Biochemist: Which surface does this minibinder cover on its target, an SRPBCC domain-containing protein from Bacillota?

The target: MKNMEFSIEIHASKDKVWATLWDDATFRDWASLIDEGTYMKGIMTEGNEIQFLSSLNGYGVTSLIAKLSPNEYVLFRHNADTKESGQQEREKEWTGGTESYSLSEKNGVTTLIVKIDVPQEQEETFRIRIPEALERIKTLAEK

The starting binder: DALERWRRQHEALRAFLAEARRGLRAGRITAEEVLERLARDFPNAFDVSRRPPDAESIRRWARRP

Predicted complex (target, then binder):
Amino acid sequence: MKNMEFSIEIHASKDKVWATLWDDATFRDWASLIDEGTYMKGIMTEGNEIQFLSSLNGYGVTSLIAKLSPNEYVLFRHNADTKESGQQEREKEWTGGTESYSLSEKNGVTTLIVKIDVPQEQEETFRIRIPEALERIKTLAEK
Amino acid sequence: DALERWRRQHEALRAFLAEARRGLRAGRITAEEVLERLARDFPNAFDVSRRPPDAESIRRWARRP
Repeated sequence: MKNMEFSIEIHASKDKVWATLWDDATFRDWASLIDEGTYMKGIMTEGNEIQFLSSLNGYGVTSLIAKLSPNEYVLFRHNADTKESGQQEREKEWTGGTESYSLSEKNGVTTLIVKIDVPQEQEETFRIRIPEALERIKTLAEK
Repeated sequence: DALERWRRQHEALRAFLAEARRGLRAGRITAEEVLERLARDFPNAFDVSRRPPDAESIRRWARRP
């Protein structure tokens, strides 16, 4: 696993950025820049598991919401590589990694920090695609 | 550069998927034809999931609202 960190400044409130991150329509919009057809299934409550899935192939990850401070912070712990059906994959590409989103606001500007553990084989892909997804989040939030 | 190449590939992929979905819904093409074109024209499309779709998943995807 490769630990990666990205940041972006967004001229919008942290509440607006948070909604842009996790509302179904905007999540599907920005997440598709990383992997086309990505969606989230489940309820975002601390202690719940949710799935991040591809609508095109039905593969994804089941993640624990290990920490949640609304409008400020969420930590996902990837517990299983799973299919849309919930069936676990034998290959553990994402299992054991974490992904976190932190928001802090000062003077009407929100700093978003993303920390993500990625499979080593995908480091270059994520180094290109995450900044593009962050720019899309910024565009959506600053409307 | 790599960023510009990715942007063009992503735009092309999105355009292809939109047309493929219309074609599947209209019966103009099959899921197997979509898979063949994905493998040929978009070999990096599933780099993140590392799992290409199969015909069942493509048919299911085309039926989603």

Structural biologist: Its first helix lies against the target's helical residues Ser32, Leu33, Ile128, Arg129 and Glu132. Its long loop and third helix follow the target's Ser55–Tyr59 stretch. All structures and effects of swaps here are inferred computationally, not measured.

Biochemist: Tell me what p.Trp6Phe with p.Val48Pro does to affinity.

Structural biologist: It sharply lowers predicted affinity, leaving no reliable placement. Trp6 rests against target Ile128 and Arg129, while Val48 meets Ile34, Asp35 and Phe126 and makes a backbone hydrogen bond to Gln122. Phenylalanine is smaller and proline lacks a backbone NH, so either could be responsible.

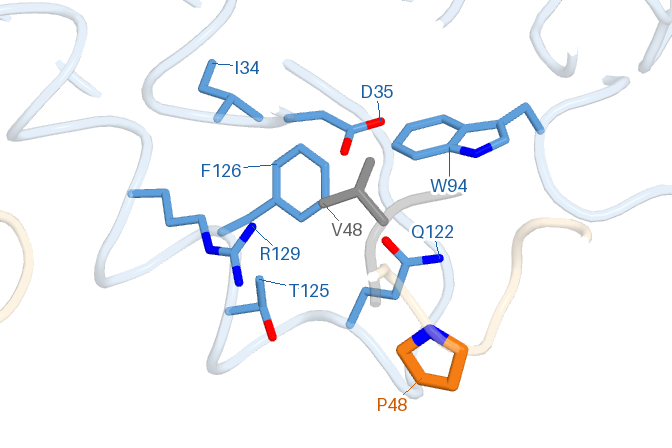
p.Val48Pro overlaid on the earlier pose near Ile34, Gln122 and Phe126, with the old side chain gray, the new orange and target residues blue. The close-ups each come from a single predicted structure, whose polar contacts are dashed; a bond that most other predictions lack is treated as absent in the text.

Biochemist: Tag p.Leu3Pro as better, worse or a tie.

Structural biologist: Far worse, with no dependable pose predicted. Leu3 lies against target Glu132, and proline may shorten that reach or distort the start of the first helix.

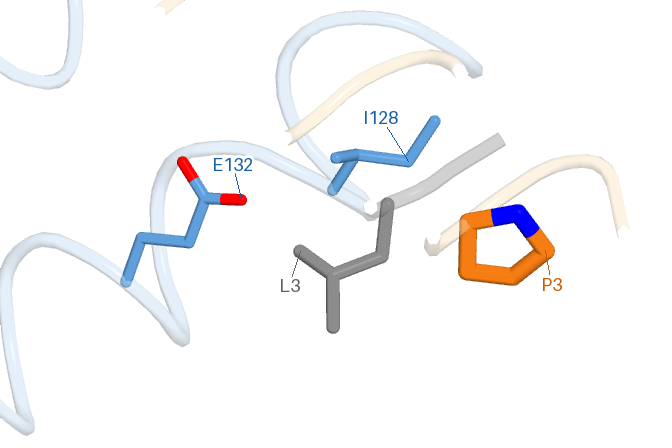
p.Leu3Pro beside target Ile128 and Glu132.

Biochemist: Is the interaction likely to be reinforced by p.Ser49Lys?

Structural biologist: No, likely left about as is. The loop serine's hydrogen bond to target Asn57 goes, and lysine only grazes Asp35, Gly60, Glu93 and Trp94. Binder Asp47 gains a salt bridge to Arg129, perhaps compensating. We keep the starting design.

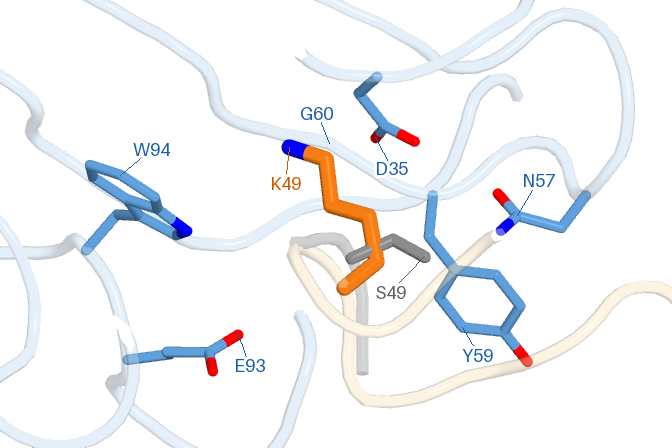
p.Ser49Lys near target Asp35, Asn57 and Glu93.

Biochemist: How would p.Ile58Tyr change engagement with the target?

Structural biologist: It greatly weakens predicted engagement, and the placement becomes uncertain. Ile58 hardly reaches target Leu56, so contacts explain little. A large ring might disturb how the binder's third helix sits.

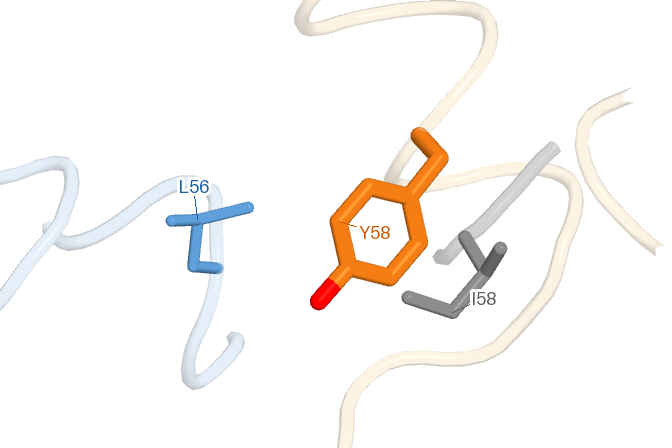
p.Ile58Tyr beside target Leu56.

Biochemist: What does p.Ser49Trp with p.Ser57Met do to affinity?

Structural biologist: Predicted affinity is about unchanged. Trp49 trades the hydrogen bond to target Asn57 for one to Asp35 and covers Tyr59, Gly60, Val61 and Trp94. Met57 still touches Asn57 but loses serine's hydrogen bond to the Leu56 backbone. Gains and losses may cancel, and neither swap is kept.

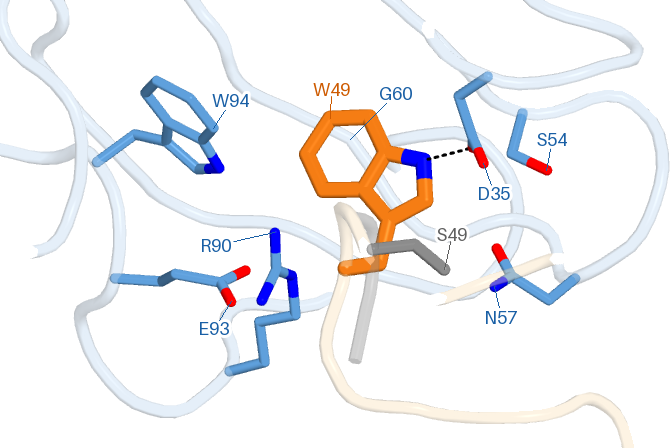
p.Ser49Trp near target Asp35, Asn57 and Trp94.

Biochemist: Better, worse or a tie for p.Leu3Met?

Structural biologist: Far better in the prediction, and it becomes the running best. Leucine meets only target Glu132, whereas methionine also reaches Ile128 and Pro131. Binder Trp6 and His10 gain hydrogen bonds to the Leu33 backbone and Ser32. A longer, flexible hydrophobic chain seems to seat this helix better.

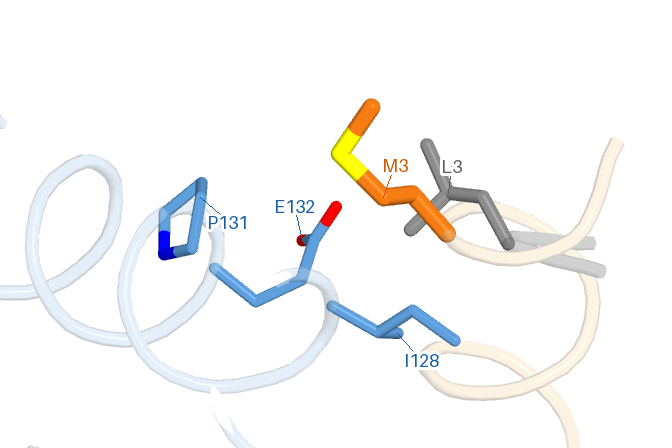
p.Leu3Met against target Ile128, Pro131 and Glu132.

Biochemist: Is p.Arg51Val likely to reinforce the interaction?

Structural biologist: No, likely badly undermined, with no trustworthy pose. In the loop, Arg51 lies along target Tyr59, pairs with Glu93 and hydrogen-bonds through its backbone to Asn57. Valine has neither the reach nor the charge, which probably matters here.

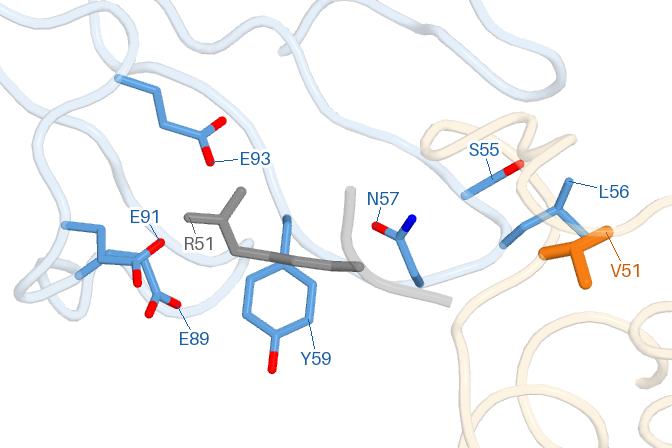
p.Arg51Val overlaid on the earlier pose near target Asn57, Tyr59 and Glu93.

Biochemist: How would p.Phe46Leu change engagement?

Structural biologist: It strengthens predicted engagement and joins Met3 in the running best. Both side chains make hydrophobic contact with target Leu56. Binder Ala45 gains a backbone hydrogen bond to Arg129, while Val48 loses touch with Ile34 and Arg129. The loop may settle differently, but these contacts give no clear explanation.

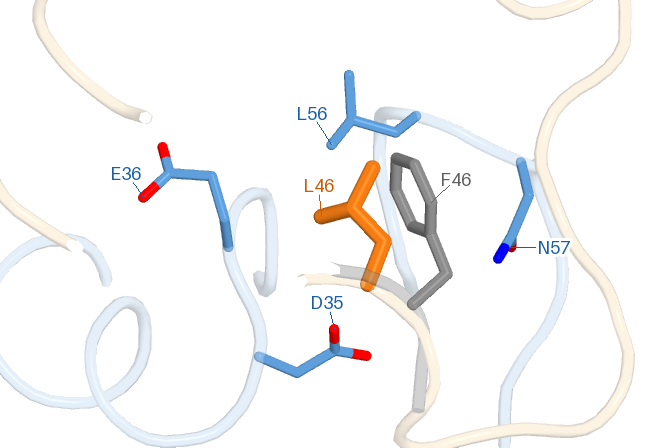
p.Phe46Leu near target Glu36, Leu56 and Asn57.

Biochemist: Tell me what p.Leu46Phe with p.Ser57Thr does to affinity.

Structural biologist: It raises predicted affinity, giving a new running best. The restored phenylalanine touches target Leu56 and Asn57. Thr57 stays against Asn57 without serine's hydrogen bond to the Leu56 backbone, and binder Asp47 pairs with Arg129. Only threonine separates this from the earlier Met3 design, which it surpasses, so its extra methyl may improve the fit.

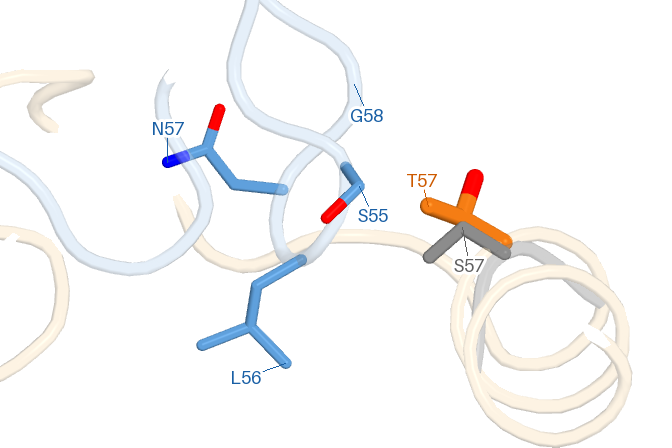
p.Ser57Thr beside target Leu56 and Asn57.

Biochemist: How do you tag p.Asp47Gln?

Structural biologist: Far worse, as modelled. The loop's salt bridge to target Arg129 disappears, and neutral glutamine merely skims Gln122, Thr125 and Arg129. Binder Arg51 also loses its pairing with Glu93, so the effect appears to spread along the loop.

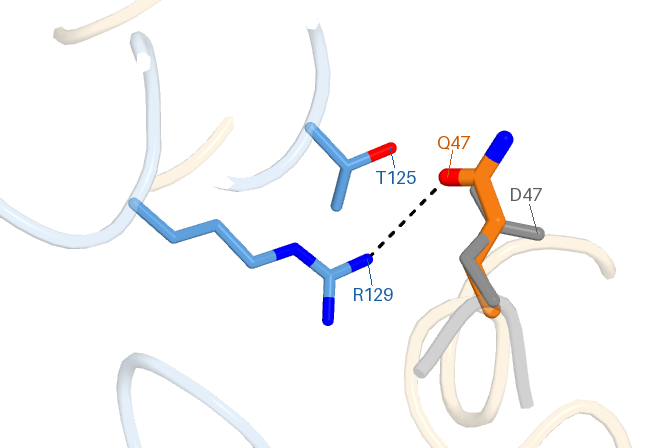
p.Asp47Gln near target Thr125 and Arg129.

Biochemist: Is the interaction likely to be reinforced by p.Arg50His?

Structural biologist: No, likely much undermined. Arg50 forms a salt bridge with target Glu93 and lies against Glu121 and Gln122. Histidine offers just a hydrogen bond to Gln122. Shorter and mostly uncharged, it presumably suits this acidic patch less well.

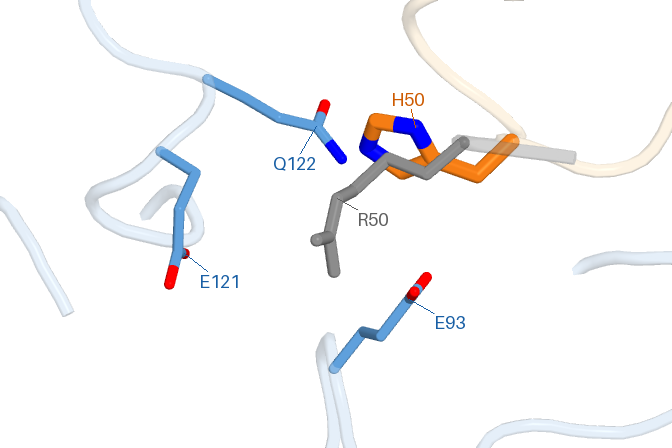
p.Arg50His among target Glu93, Glu121 and Gln122.

Biochemist: How would p.Met3Trp change engagement?

Structural biologist: It greatly weakens predicted engagement. In the running best, Met3 touches target Pro131 and Glu132. Tryptophan keeps both and adds Ile128, but binder His10 loses close contact with Ser32. The rigid ring may shift the helix, so touching more is no guarantee of fit.

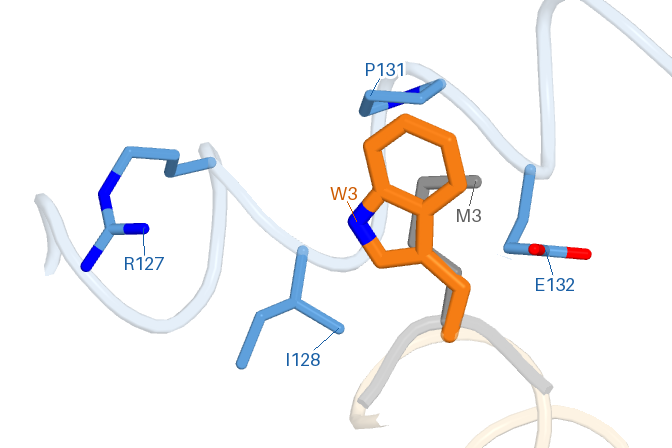
p.Met3Trp against target Ile128, Pro131 and Glu132.

Biochemist: What does p.Pro53Gln do to affinity?

Structural biologist: Predicted affinity falls steeply, and no convincing pose remains. Pro53 sits against target Asn57. Its ring also restricts the backbone, so glutamine may loosen the loop leading into the third helix.

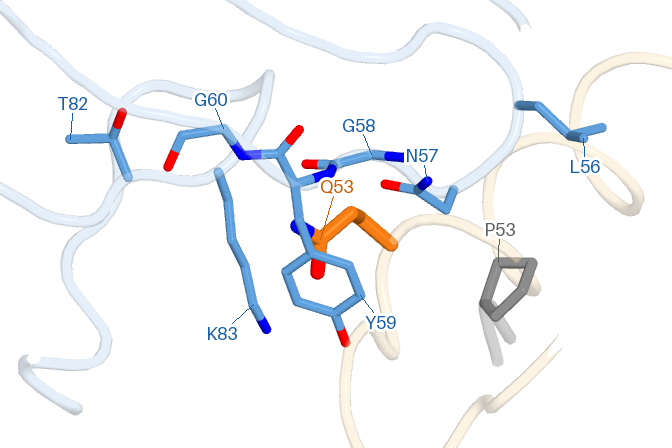
p.Pro53Gln overlaid on the earlier pose near target Asn57 and Tyr59.

Biochemist: Tag p.Asp47Glu combined with p.Val48Tyr.

Structural biologist: Far worse by prediction. Glu47 keeps the charge yet loses the salt bridge to target Arg129. Tyr48 retains valine's contacts and adds Tyr59 and Trp94. The longer acid may be misplaced, or the ring may crowd the loop; the two effects cannot be separated.

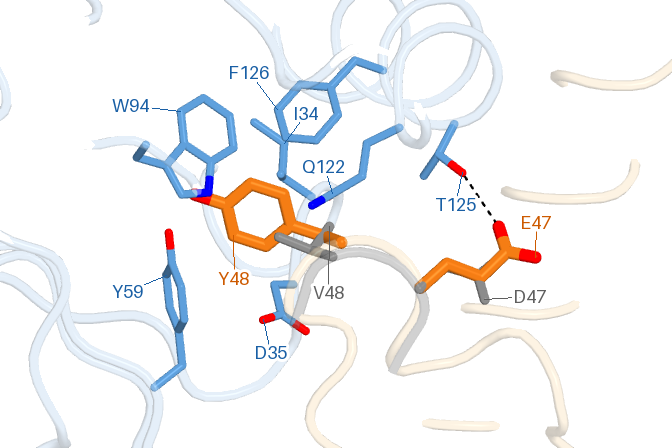
p.Val48Tyr and p.Asp47Glu near target Ile34, Tyr59, Trp94 and Phe126.

Biochemist: Is p.His10Trp likely to reinforce the interaction?

Structural biologist: No, likely strongly undermined. From the first helix, His10 hydrogen-bonds to target Glu36 and the Ser32 backbone. Tryptophan still bonds to Ser32 and touches Leu33, but loses Glu36 and reaches Arg136. Binder Arg14 gains a salt bridge to Asp29 while coming close to the like-charged Arg136. Compact histidine apparently fits this polar site better.

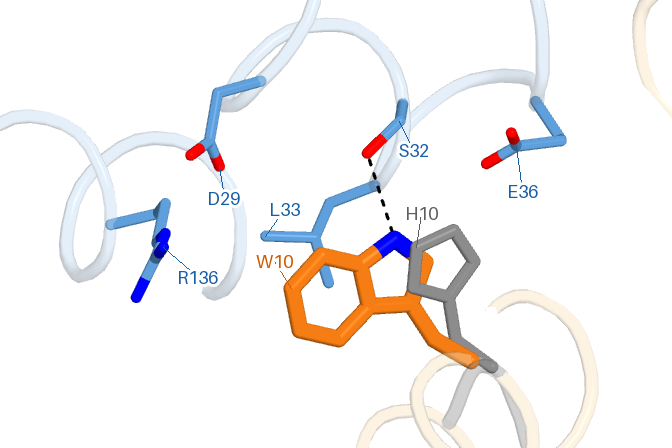
p.His10Trp near target Ser32, Glu36 and Arg136.

Biochemist: How would p.Glu4Pro change engagement?

Structural biologist: It weakens predicted engagement considerably. Glu4 scarcely meets target Glu132. Proline sits closer, but binder Met3 loses Pro131 and Asp47 loses its salt bridge to Arg129. Proline probably distorts the start of the helix.

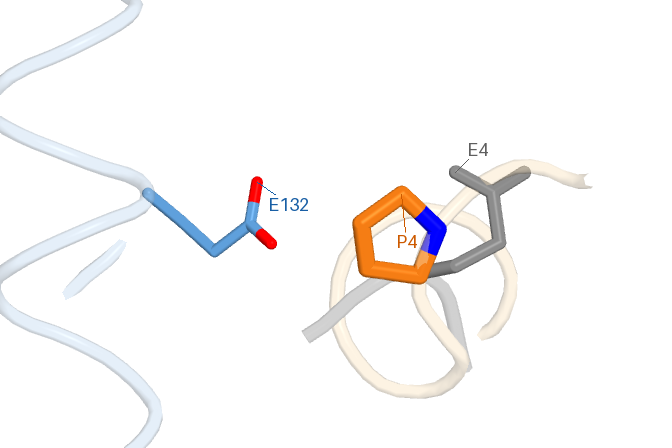
p.Glu4Pro beside target Glu132.

Biochemist: Tell me what p.Leu17Val does to affinity.

Structural biologist: It lowers predicted affinity a great deal. Leu17 spans target Glu36 and Leu56, while valine reaches only Leu56. Being shorter and less suited to helices, valine may leave a gap or unsettle the first helix.

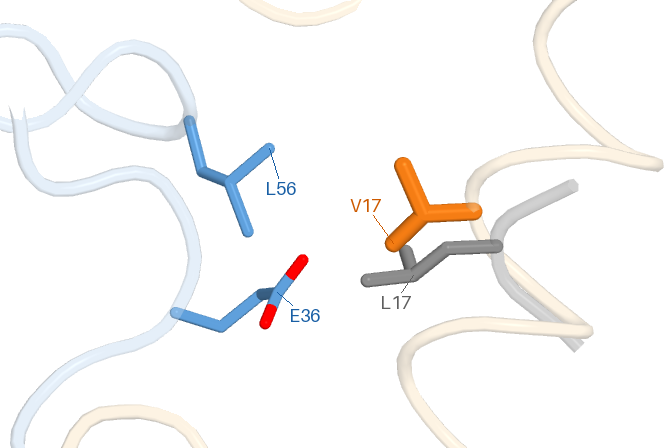
p.Leu17Val near target Glu36 and Leu56.

Biochemist: Better, worse or a tie for p.Arg60Gly?

Structural biologist: Predicted to be far worse. Arg60 only brushes target Glu84 in the running best, and glycine makes no lasting contact. That loss seems too small to explain it, but glycine may destabilize the third helix, and a positive charge near Glu84 disappears.

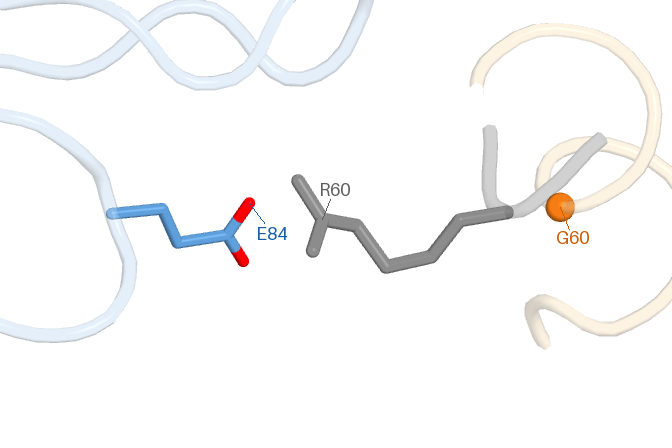
p.Arg60Gly near target Glu84.

Biochemist: Is the interaction likely to be reinforced by p.Thr57Leu with p.Arg64Lys?

Structural biologist: No, likely undermined by a wide margin. Leu57 keeps threonine's contact with target Asn57 and adds Leu56. Lys64, though still positive, loses arginine's salt bridge to Glu84 and its contact with Ser55. That loss is a plausible cause, but neither swap appears alone.

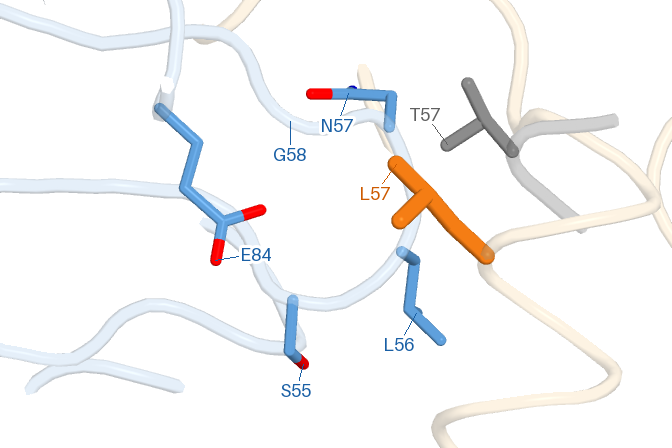
p.Thr57Leu near target Leu56, Asn57 and Glu84.

Biochemist: Which design comes out best overall?

Structural biologist: The one carrying p.Leu3Met and p.Ser57Thr, with Phe46 restored. It is predicted to bind far better than the start, with a confidently modelled interface.

Its sequence: DAMERWRRQHEALRAFLAEARRGLRAGRITAEEVLERLARDFPNAFDVSRRPPDAETIRRWARRP

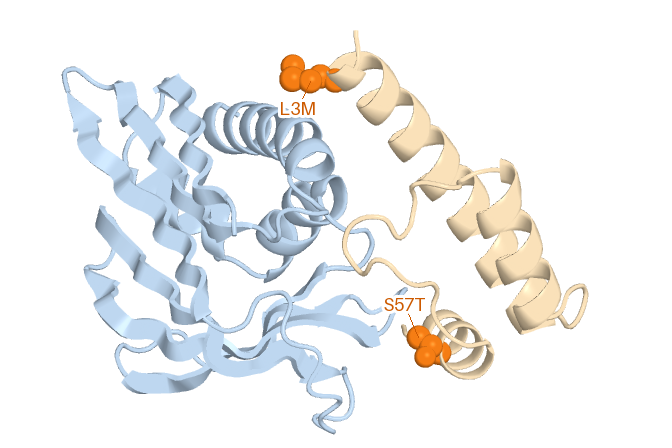
The final complex, with the target pale blue, the binder pale orange and side chains differing from the start as orange spheres.

Biochemist: So what does this target want from a binder?

Structural biologist: On the first helix, the predictions favor flexible methionine at position 3 against target Pro131 and Glu132, compact histidine at 10 bridging Ser32 and Glu36, and leucine at 17 reaching Glu36 and Leu56. Trp6 and Val48 supply hydrophobic contacts, though neither is changed alone.

In the loop, they favor aspartate at 47 facing target Arg129, arginines at 50 and 51 facing Glu93, and proline at 53. Position 46 accepts leucine or phenylalanine against Leu56, and 49 appears tolerant. Farther on, they favor small threonine at 57 against Asn57, isoleucine at 58, and arginine at 60 and probably 64, near Glu84.

They argue against proline early in the first helix, glycine at 60, larger aromatic rings at 3, 10 or 58, and giving up the loop's charge pairs.